# Editing a minibinder against a DUF72 protein

The starting design is a 71-residue minibinder that lays its third strand along a strand of its target, a DUF72 domain-containing protein from Gammaproteobacteria. All structures and binding effects here are computed predictions, not laboratory measurements.

Target sequence: MLPHIYIGTGGYADTDLIGTLYPFGTAKEDFLFVYSQHYDTLEINSTFHAPIGQKAFEGMVQKAEGRLNFSVKLHQDFSHQRTATLDQAQLFLNALAPFTAEGLLANLFVQFPTQFERMPLNRRYLAELCQWFADYPLAIEFRHPSWHIPAVFYN

Starting binder sequence: MLRVLRFVFINRSGNPLYVKLIIDEEGVIPAIILSPGITEASITNDPNDPNKYILTIKDKNGDILSQSFEK

In silico complex, binder last:
């Protein structure tokens, strides 16, 4: 039996969606409402570059009319600089209250850089990071081949 | 802990199409994240290998692309 699968995209404002998902002339403030009529989940990536405030997430839930769940990318201090602390993890989670309080957080995810090789130090860091976020599903995206990532595929 | 399995397909026009699968520790796939040029995606069992799935996508131009992967 095949599993139930939520389907979504990374972001909802990509230009490839204009003229396909969004009719030409759709106001940008209506994009997320339209998106929520066609997809089950949304991957939020802007959280990688900067903290995003709780009010922005509240607005997303409201515009999507509660129809979406969300996957949220961890900030680069967790994955790339690896200088983040447990206190920063707590602040990150507090900002996600509009998703977590409503049962709309599908998962968090952390995307490690190409240099993050499978080795004892990095495995220990990953275990610590998982512990900081233990209350929520955390998806791990590796880019170094030591973690057995898939290759490019052609038809 | 969940893991991300990432695929890159190149369609007949030479454009890359990305798929990310979110996979749990039991091998269940709760989510698929598609690049915007993909209009359909499905995962089926590989009829020739009980330890594999087949990911199939269709792009906006009608190209159909697939790849098997381990459960």
């Amino acid at each position: 039996m095949l599993p139930h699968i939520y389907i979504g995209t990374g972001g909802y404002a990509d230009t490839d969606l204009i003229g396909t998902l969004y009719p030409f002339g759709t106001a940008k403030e209506d994009f997320l409402f339209v998106y929520s009529q066609h997809y089950d989940t949304l991957e939020i990536n802007s959280t990688f570059h900067a903290p995003i405030g709780q009010k922005a997430f509240e607005g997303m839930v409201q515009k999507a009319e509660g129809r979406l769940n969300f996957s949220v990318k961890l900030h680069q201090d967790f994955s790339h600089q690896r200088t983040a602390t447990l206190d920063q993890a707590q602040l990150f989670l507090n900002a996600l209250a509009p998703f977590t309080a409503e049962g709309l957080l599908a998962n968090l995810f952390v995307q490690f850089p190409t240099q993050f090789e499978r080795m004892p130090l990095n495995r220990r860091y990953l275990a610590e990071l998982c512990q900081w976020f233990a209350d929520y599903p955390l998806a791990i995206e590796f880019r170094h081949p030591s973690w057995h990532i898939p290759a490019v595929f052609y038809n | 802990m969940l893991r991300v399995l990432r695929f890159v397909f190149i369609n007949r026009s030479g454009n890359p199409l990305y798929v990310k699968l979110i996979i749990d520790e039991e091998g269940v796939i709760p989510a698929i994240i598609l690049s915007p040029g993909i209009t359909e995606a499905s995962i089926t069992n590989d009829p020739n290998d009980p330890n594999k799935y087949i990911l199939t996508i269709k792009d906006k131009n009608g190209d159909i692309l697939s790849q098997s992967f381990e459960k």

Binder P30, I32 and L34 make backbone hydrogen bonds with target Y6 and G8. The binder's N-terminal loop follows a second target strand, pairing with L138 and I140, while binder K20 forms salt bridges with target E43 and E141. Each trial edits the baseline, the best binder so far, and is compared with it.

## Trial 1: I29->Y/Q67->Y

Binder I29, in the third strand, grazes target P3, H4 and I5, while Q67 has no lasting contact. With tyrosine at both, predicted binding is reduced, and the baseline stays. Y29 only brushes target I5, Y67 reaches target F153, and binder I22 leaves target A139. The added aromatic contact apparently fails to pay for the disturbance.

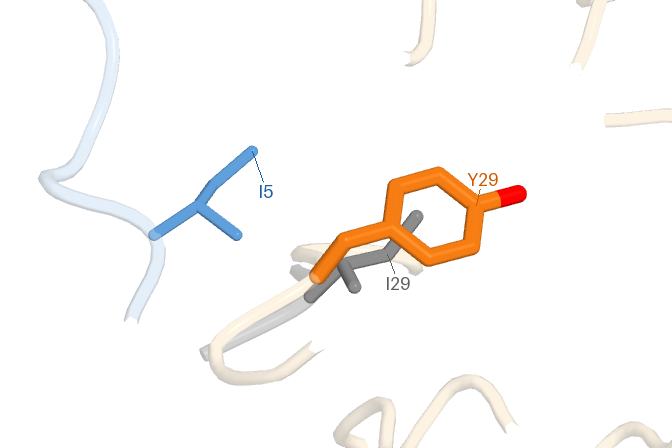
I29->Y beside target I5, with the old side chain gray, the new one orange and the target's residues blue. Each close-up shows one of several predicted models, with close polar atoms joined by dashes; only those that persist from model to model count as bonds in the text.

## Trial 2: V4->E/V8->E

Binder V4 rests against target I140 and E141, whereas V8, in the first strand, is off the interface. The glutamates are predicted to diminish binding and are dropped. E4 touches target F109 and A139 but loses the backbone bond to target I140. It also sits near target E43 and E141, where repulsion is likely.

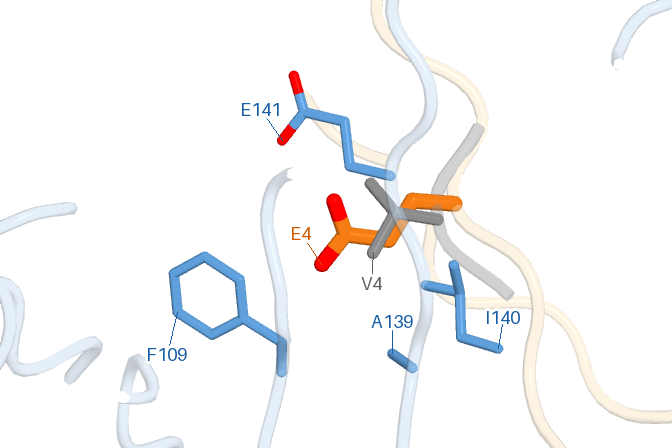
V4->E with target F109, A139, I140 and E141.

## Trial 3: L2->Y/I33->N

Binder L2 lies against target N107 and P137 through A139, and I33, in the third strand, meets target T9 and E43. This pair comes out far behind in the prediction and is discarded. No reliable binding arrangement emerges, so contacts cannot tell us why. Altering hydrophobic residues on both paired segments may be too disruptive.

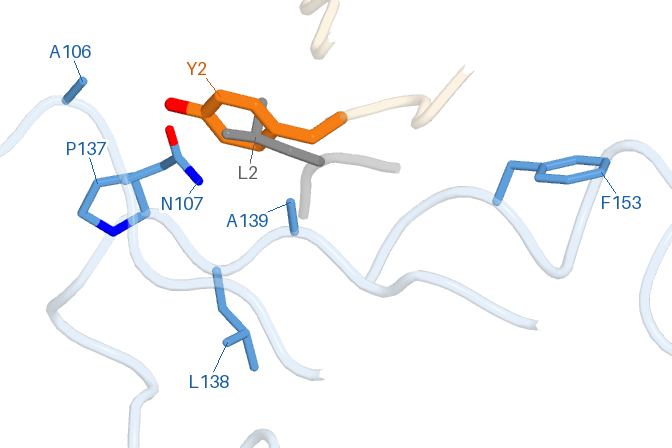
L2->Y with target N107, P137, L138 and A139.

## Trial 4: L2->E/I64->M

Binder L2, with its contacts around target P137, changes again, alongside I64, which lies clear of the target in the sixth strand. Predicted binding is sharply reduced, leaving the baseline in place. E2 keeps its backbone bonds, but its packing shrinks to target A139, and M64 merely grazes target N155. A carboxylate probably suits this largely nonpolar patch poorly.

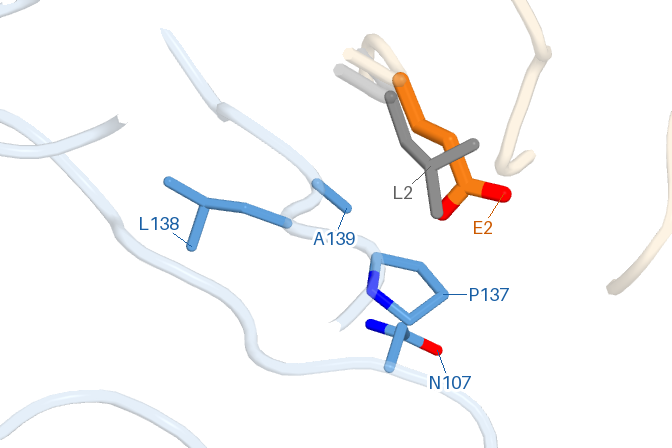
L2->E with target N107, P137, L138 and A139.

## Trial 5: M1->I/V28->M

Binder M1 leans on target I140, and V28, in the third strand, on target P3. Predicted binding is essentially unchanged, so neither edit is kept. I1 adds contact with the helical target residue C130, while M28 loses touch with the target. Gain and loss may cancel, or both may be minor.

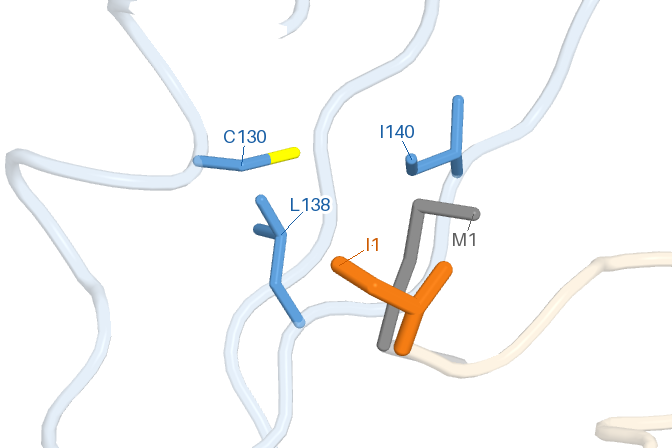
M1->I with target C130, L138 and I140.

## Trial 6: M1->F/T44->E

Binder M1, against target I140, now changes together with T44, a fourth-strand residue that brushes target L2. The prediction comes out level and the baseline holds. F1 still meets target I140, and E44 makes no lasting contact. Position 1 seems to accept hydrophobic side chains of quite different shapes.

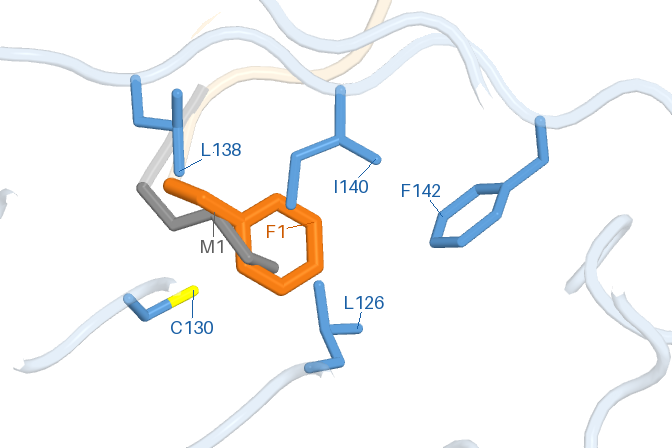
M1->F with target C130, I140 and F142.

## Trial 7: P30->Y/G37->R

Binder P30 offers only a backbone bond to target Y6, and G37, in the following loop, has no stable contact. The edited design is predicted to bind more tightly and becomes the baseline. Y30 keeps that bond, nestles against target Y6, A106 and N107, and hydrogen-bonds to the A106 backbone. R37 forms a salt bridge with target D16. Either the aromatic packing or the charge pair could explain the gain.

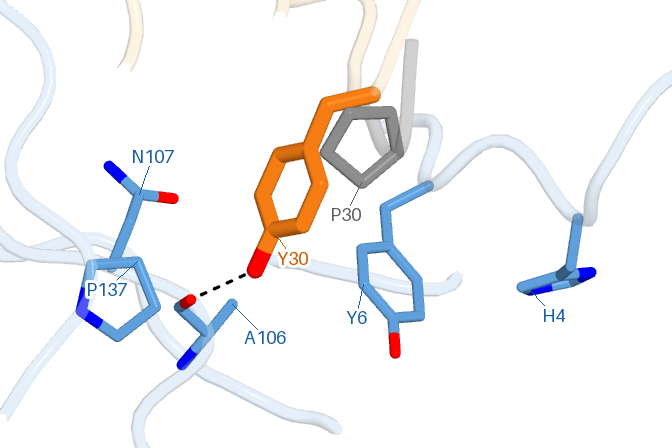
P30->Y with target Y6, A106 and N107.

## Trial 8: V28->L/L34->A

Binder V28 now only skims target P3, while L34, just past the third strand, bonds through its backbone to target G8. These edits are expected to reduce affinity and are set aside. Both contacts survive, although binder K60 loses its contact with target T20. The local contacts do not explain the decline.

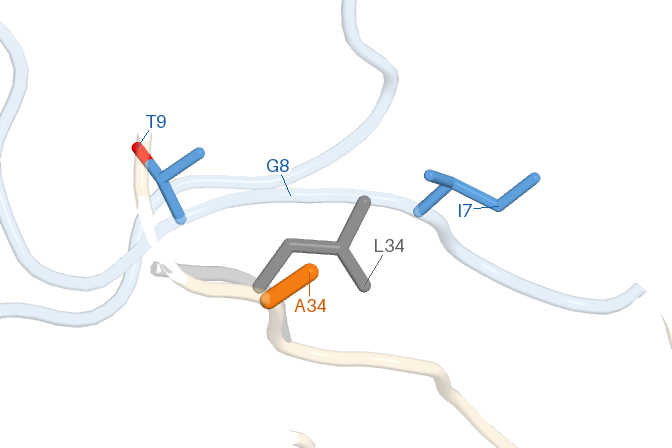
L34->A with target I7, G8 and T9.

## Trial 9: L2->M/R3->M

In the N-terminal loop, binder L2 sits against target L138 and A139, and R3 against target F153. Predicted binding is improved, and both methionines are carried forward. M2 preserves the backbone pairing and extends to target P137, while M3 settles against target I140 and F142. Flexible, nonpolar side chains plausibly fit this hydrophobic surface well, though the credit cannot be divided.

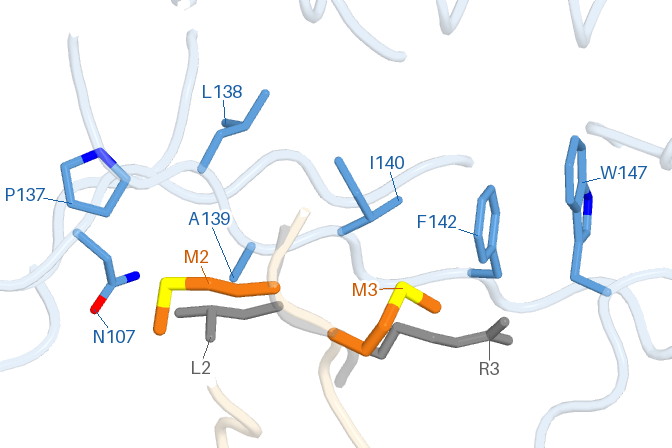
L2->M/R3->M with target P137, L138, A139, I140 and F142.

## Trial 10: M2->V/R37->K

Binder M2 covers target P137 through A139, and R37 pairs with target D16. The shorter replacements make no appreciable difference to predicted binding and are not adopted. K37 keeps the salt bridge, so either positive residue appears to serve. V2 retains only its packing with target A139 and its backbone bond to I140, suggesting that a small hydrophobic residue is tolerated.

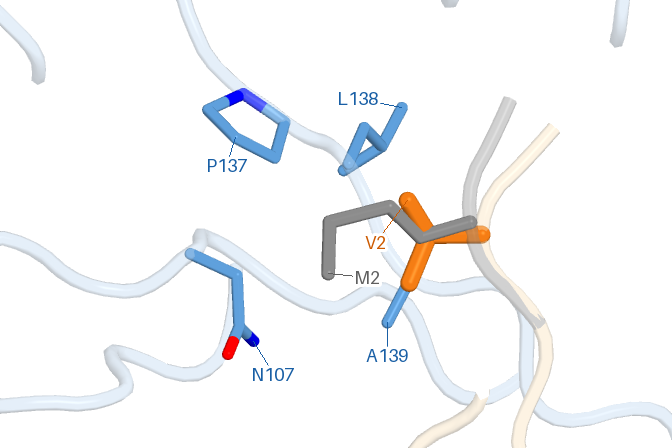
M2->V with target P137, L138 and A139.

## Trial 11: I29->A/A41->S

Binder I29 presses against target I5, and A41, in the fourth strand, lightly touches target I7. The variant is predicted to bind more weakly, so the baseline stands. The binder shifts: A29 makes backbone bonds with target H4 and Y6, while binder Y30 loses its bond to target Y6 and binder I32 leaves target I5. Less hydrophobic cover over the target strand may be the cost.

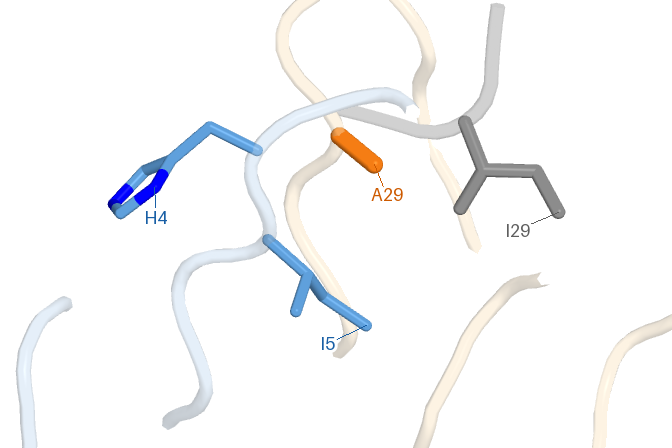
I29->A with target H4 and I5.

## Trial 12: R6->D/A31->V

Binder R6, in the first strand, lies against the like-charged target R143, and A31, in the third, touches target Y6. This pair is predicted to boost binding and enters the baseline. D6 turns the likely repulsion into a salt bridge with target R143, despite nearby target E141. V31 contacts target I7 and takes up backbone bonds with target Y6 and G8 as binder Y30 gives up its own, suggesting that the strand pairing slips by one residue. Both charge matching and valine's preference for strands may help.

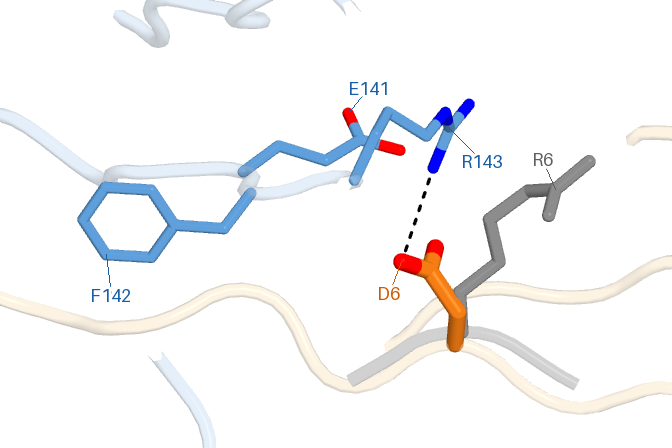
R6->D with target E141, F142 and R143.

## Trial 13: K20->R/V28->E

Binder K20, in the second strand, bridges target E43 and E141, and V28 now lies against target H4 and Y6. Predicted binding holds steady, and the edits are left out. R20 keeps the salt bridges and adds target F109, while E28 hydrogen-bonds to target Y6. Binder M2 loses its backbone bond to target I140, which may offset these additions.

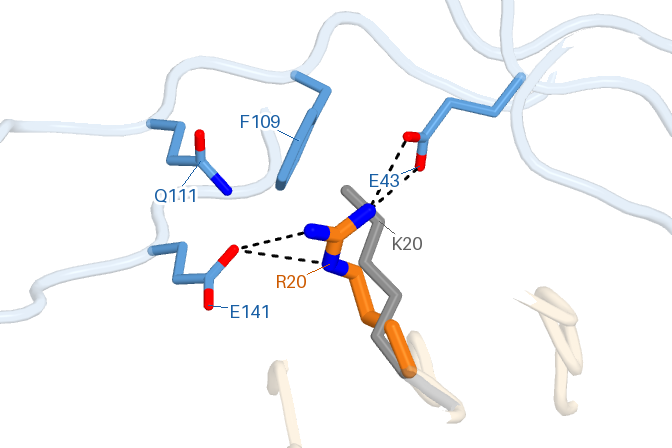
K20->R with target E43, F109 and E141.

## Trial 14: P36->R/T39->I

Binder P36, in a loop, rests against target D14 and D16, and T39, in the fourth strand, grazes target Y39. No real change in affinity is expected, so the baseline remains. R36 forms a salt bridge with target D14, bonds to the target G10 backbone and touches target L17, while I39 sits clear. The cost of desolvating and ordering an arginine may absorb the benefit.

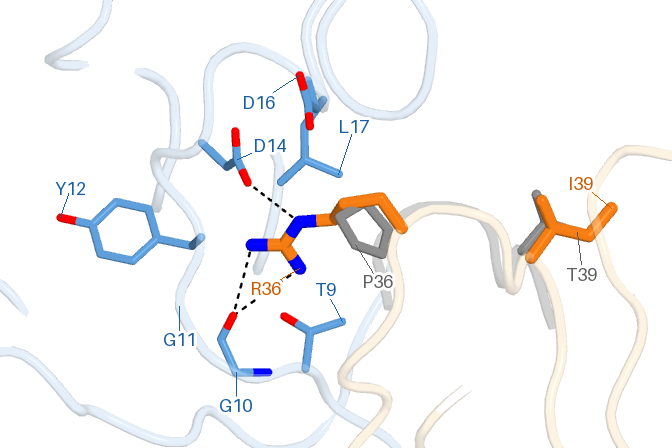
P36->R/T39->I with target G10, D14, D16 and L17.

## Trial 15: I29->L/L34->E

Binder I29 now touches target P3 and pairs with the backbone of target H4 and Y6, while L34 only brushes target G10 and E43. The variant ties with the baseline in the prediction and is not retained. L29 preserves the pairing and adds target I5. E34 approaches the like-charged target E43 without evident penalty, perhaps because it is peripheral.

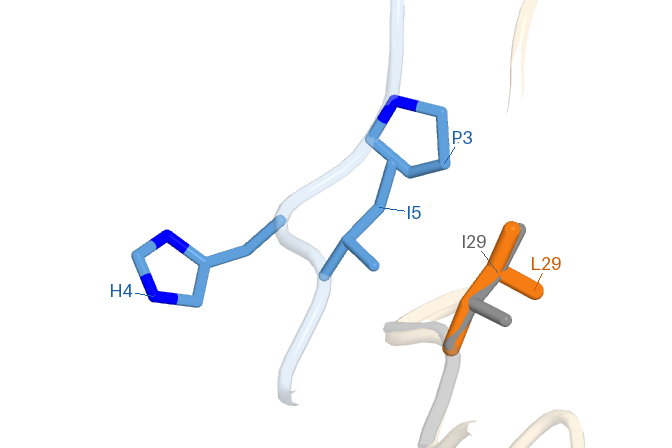
I29->L with target P3, H4 and I5.

## Trial 16: M2->Y/G27->W

Binder M2 lies along target P137 through A139, and G27, in the third strand, skims target P3 and H4. The aromatic pair is predicted to bind far more weakly and is rejected. Y2 keeps its backbone bonds but loses packing with target L138, and W27 finds no lasting contact. Binder V28 and I29 lose packing around the target's N-terminus. Bulk at either site could be responsible.

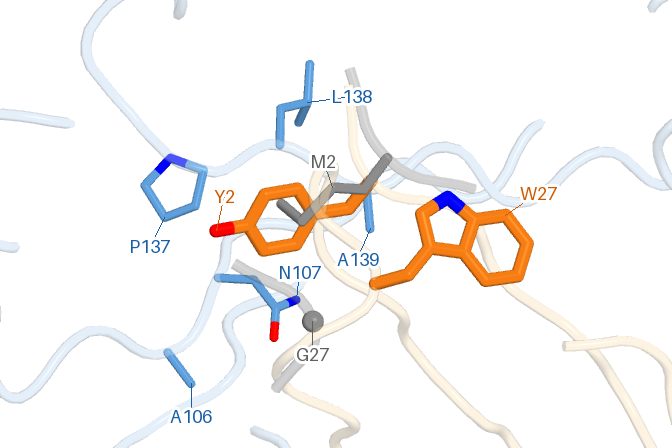
M2->Y/G27->W with target N107, P137, L138 and A139.

## The resulting design

The best design is the baseline from trial 12, carrying L2->M/R3->M/R6->D/P30->Y/A31->V/G37->R. It is predicted to bind much more tightly than the start, with a confidently modelled interface.

Final binder sequence: MMMVLDFVFINRSGNPLYVKLIIDEEGVIYVIILSPRITEASITNDPNDPNKYILTIKDKNGDILSQSFEK

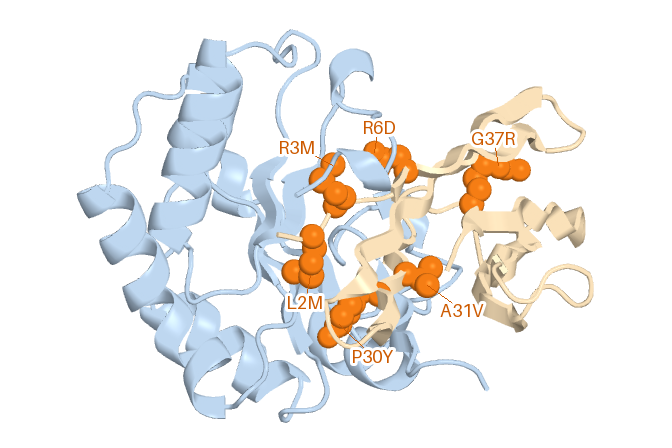
The final complex, with the target pale blue, the binder pale orange and the side chains that differ from the start as orange spheres.

## What this target wants

The predictions favor backbone pairing along two target segments. Binder I29, V31 and I33 pair with the target between H4 and G10, and binder M2 and V4 pair with target L138 and I140. Around these bonds they favor nonpolar side chains: leucine, methionine or valine at binder position 2, methionine at 3 against target F142, valine at 4 and 31, and isoleucine or leucine at 29. Tyrosine at 30 adds cover over target Y6 and A106.

The favored charges complement the target, with lysine or arginine at binder position 20 for target E43 and E141, and aspartate at 6 for target R143. A positive residue at 37 can reach target D16, although that contact is absent from the final model.

The predictions argue against tyrosine or glutamate at binder position 2, glutamate at 4, and tyrosine or alanine at 29. Every edit came with a partner, so these single-position preferences remain inferences.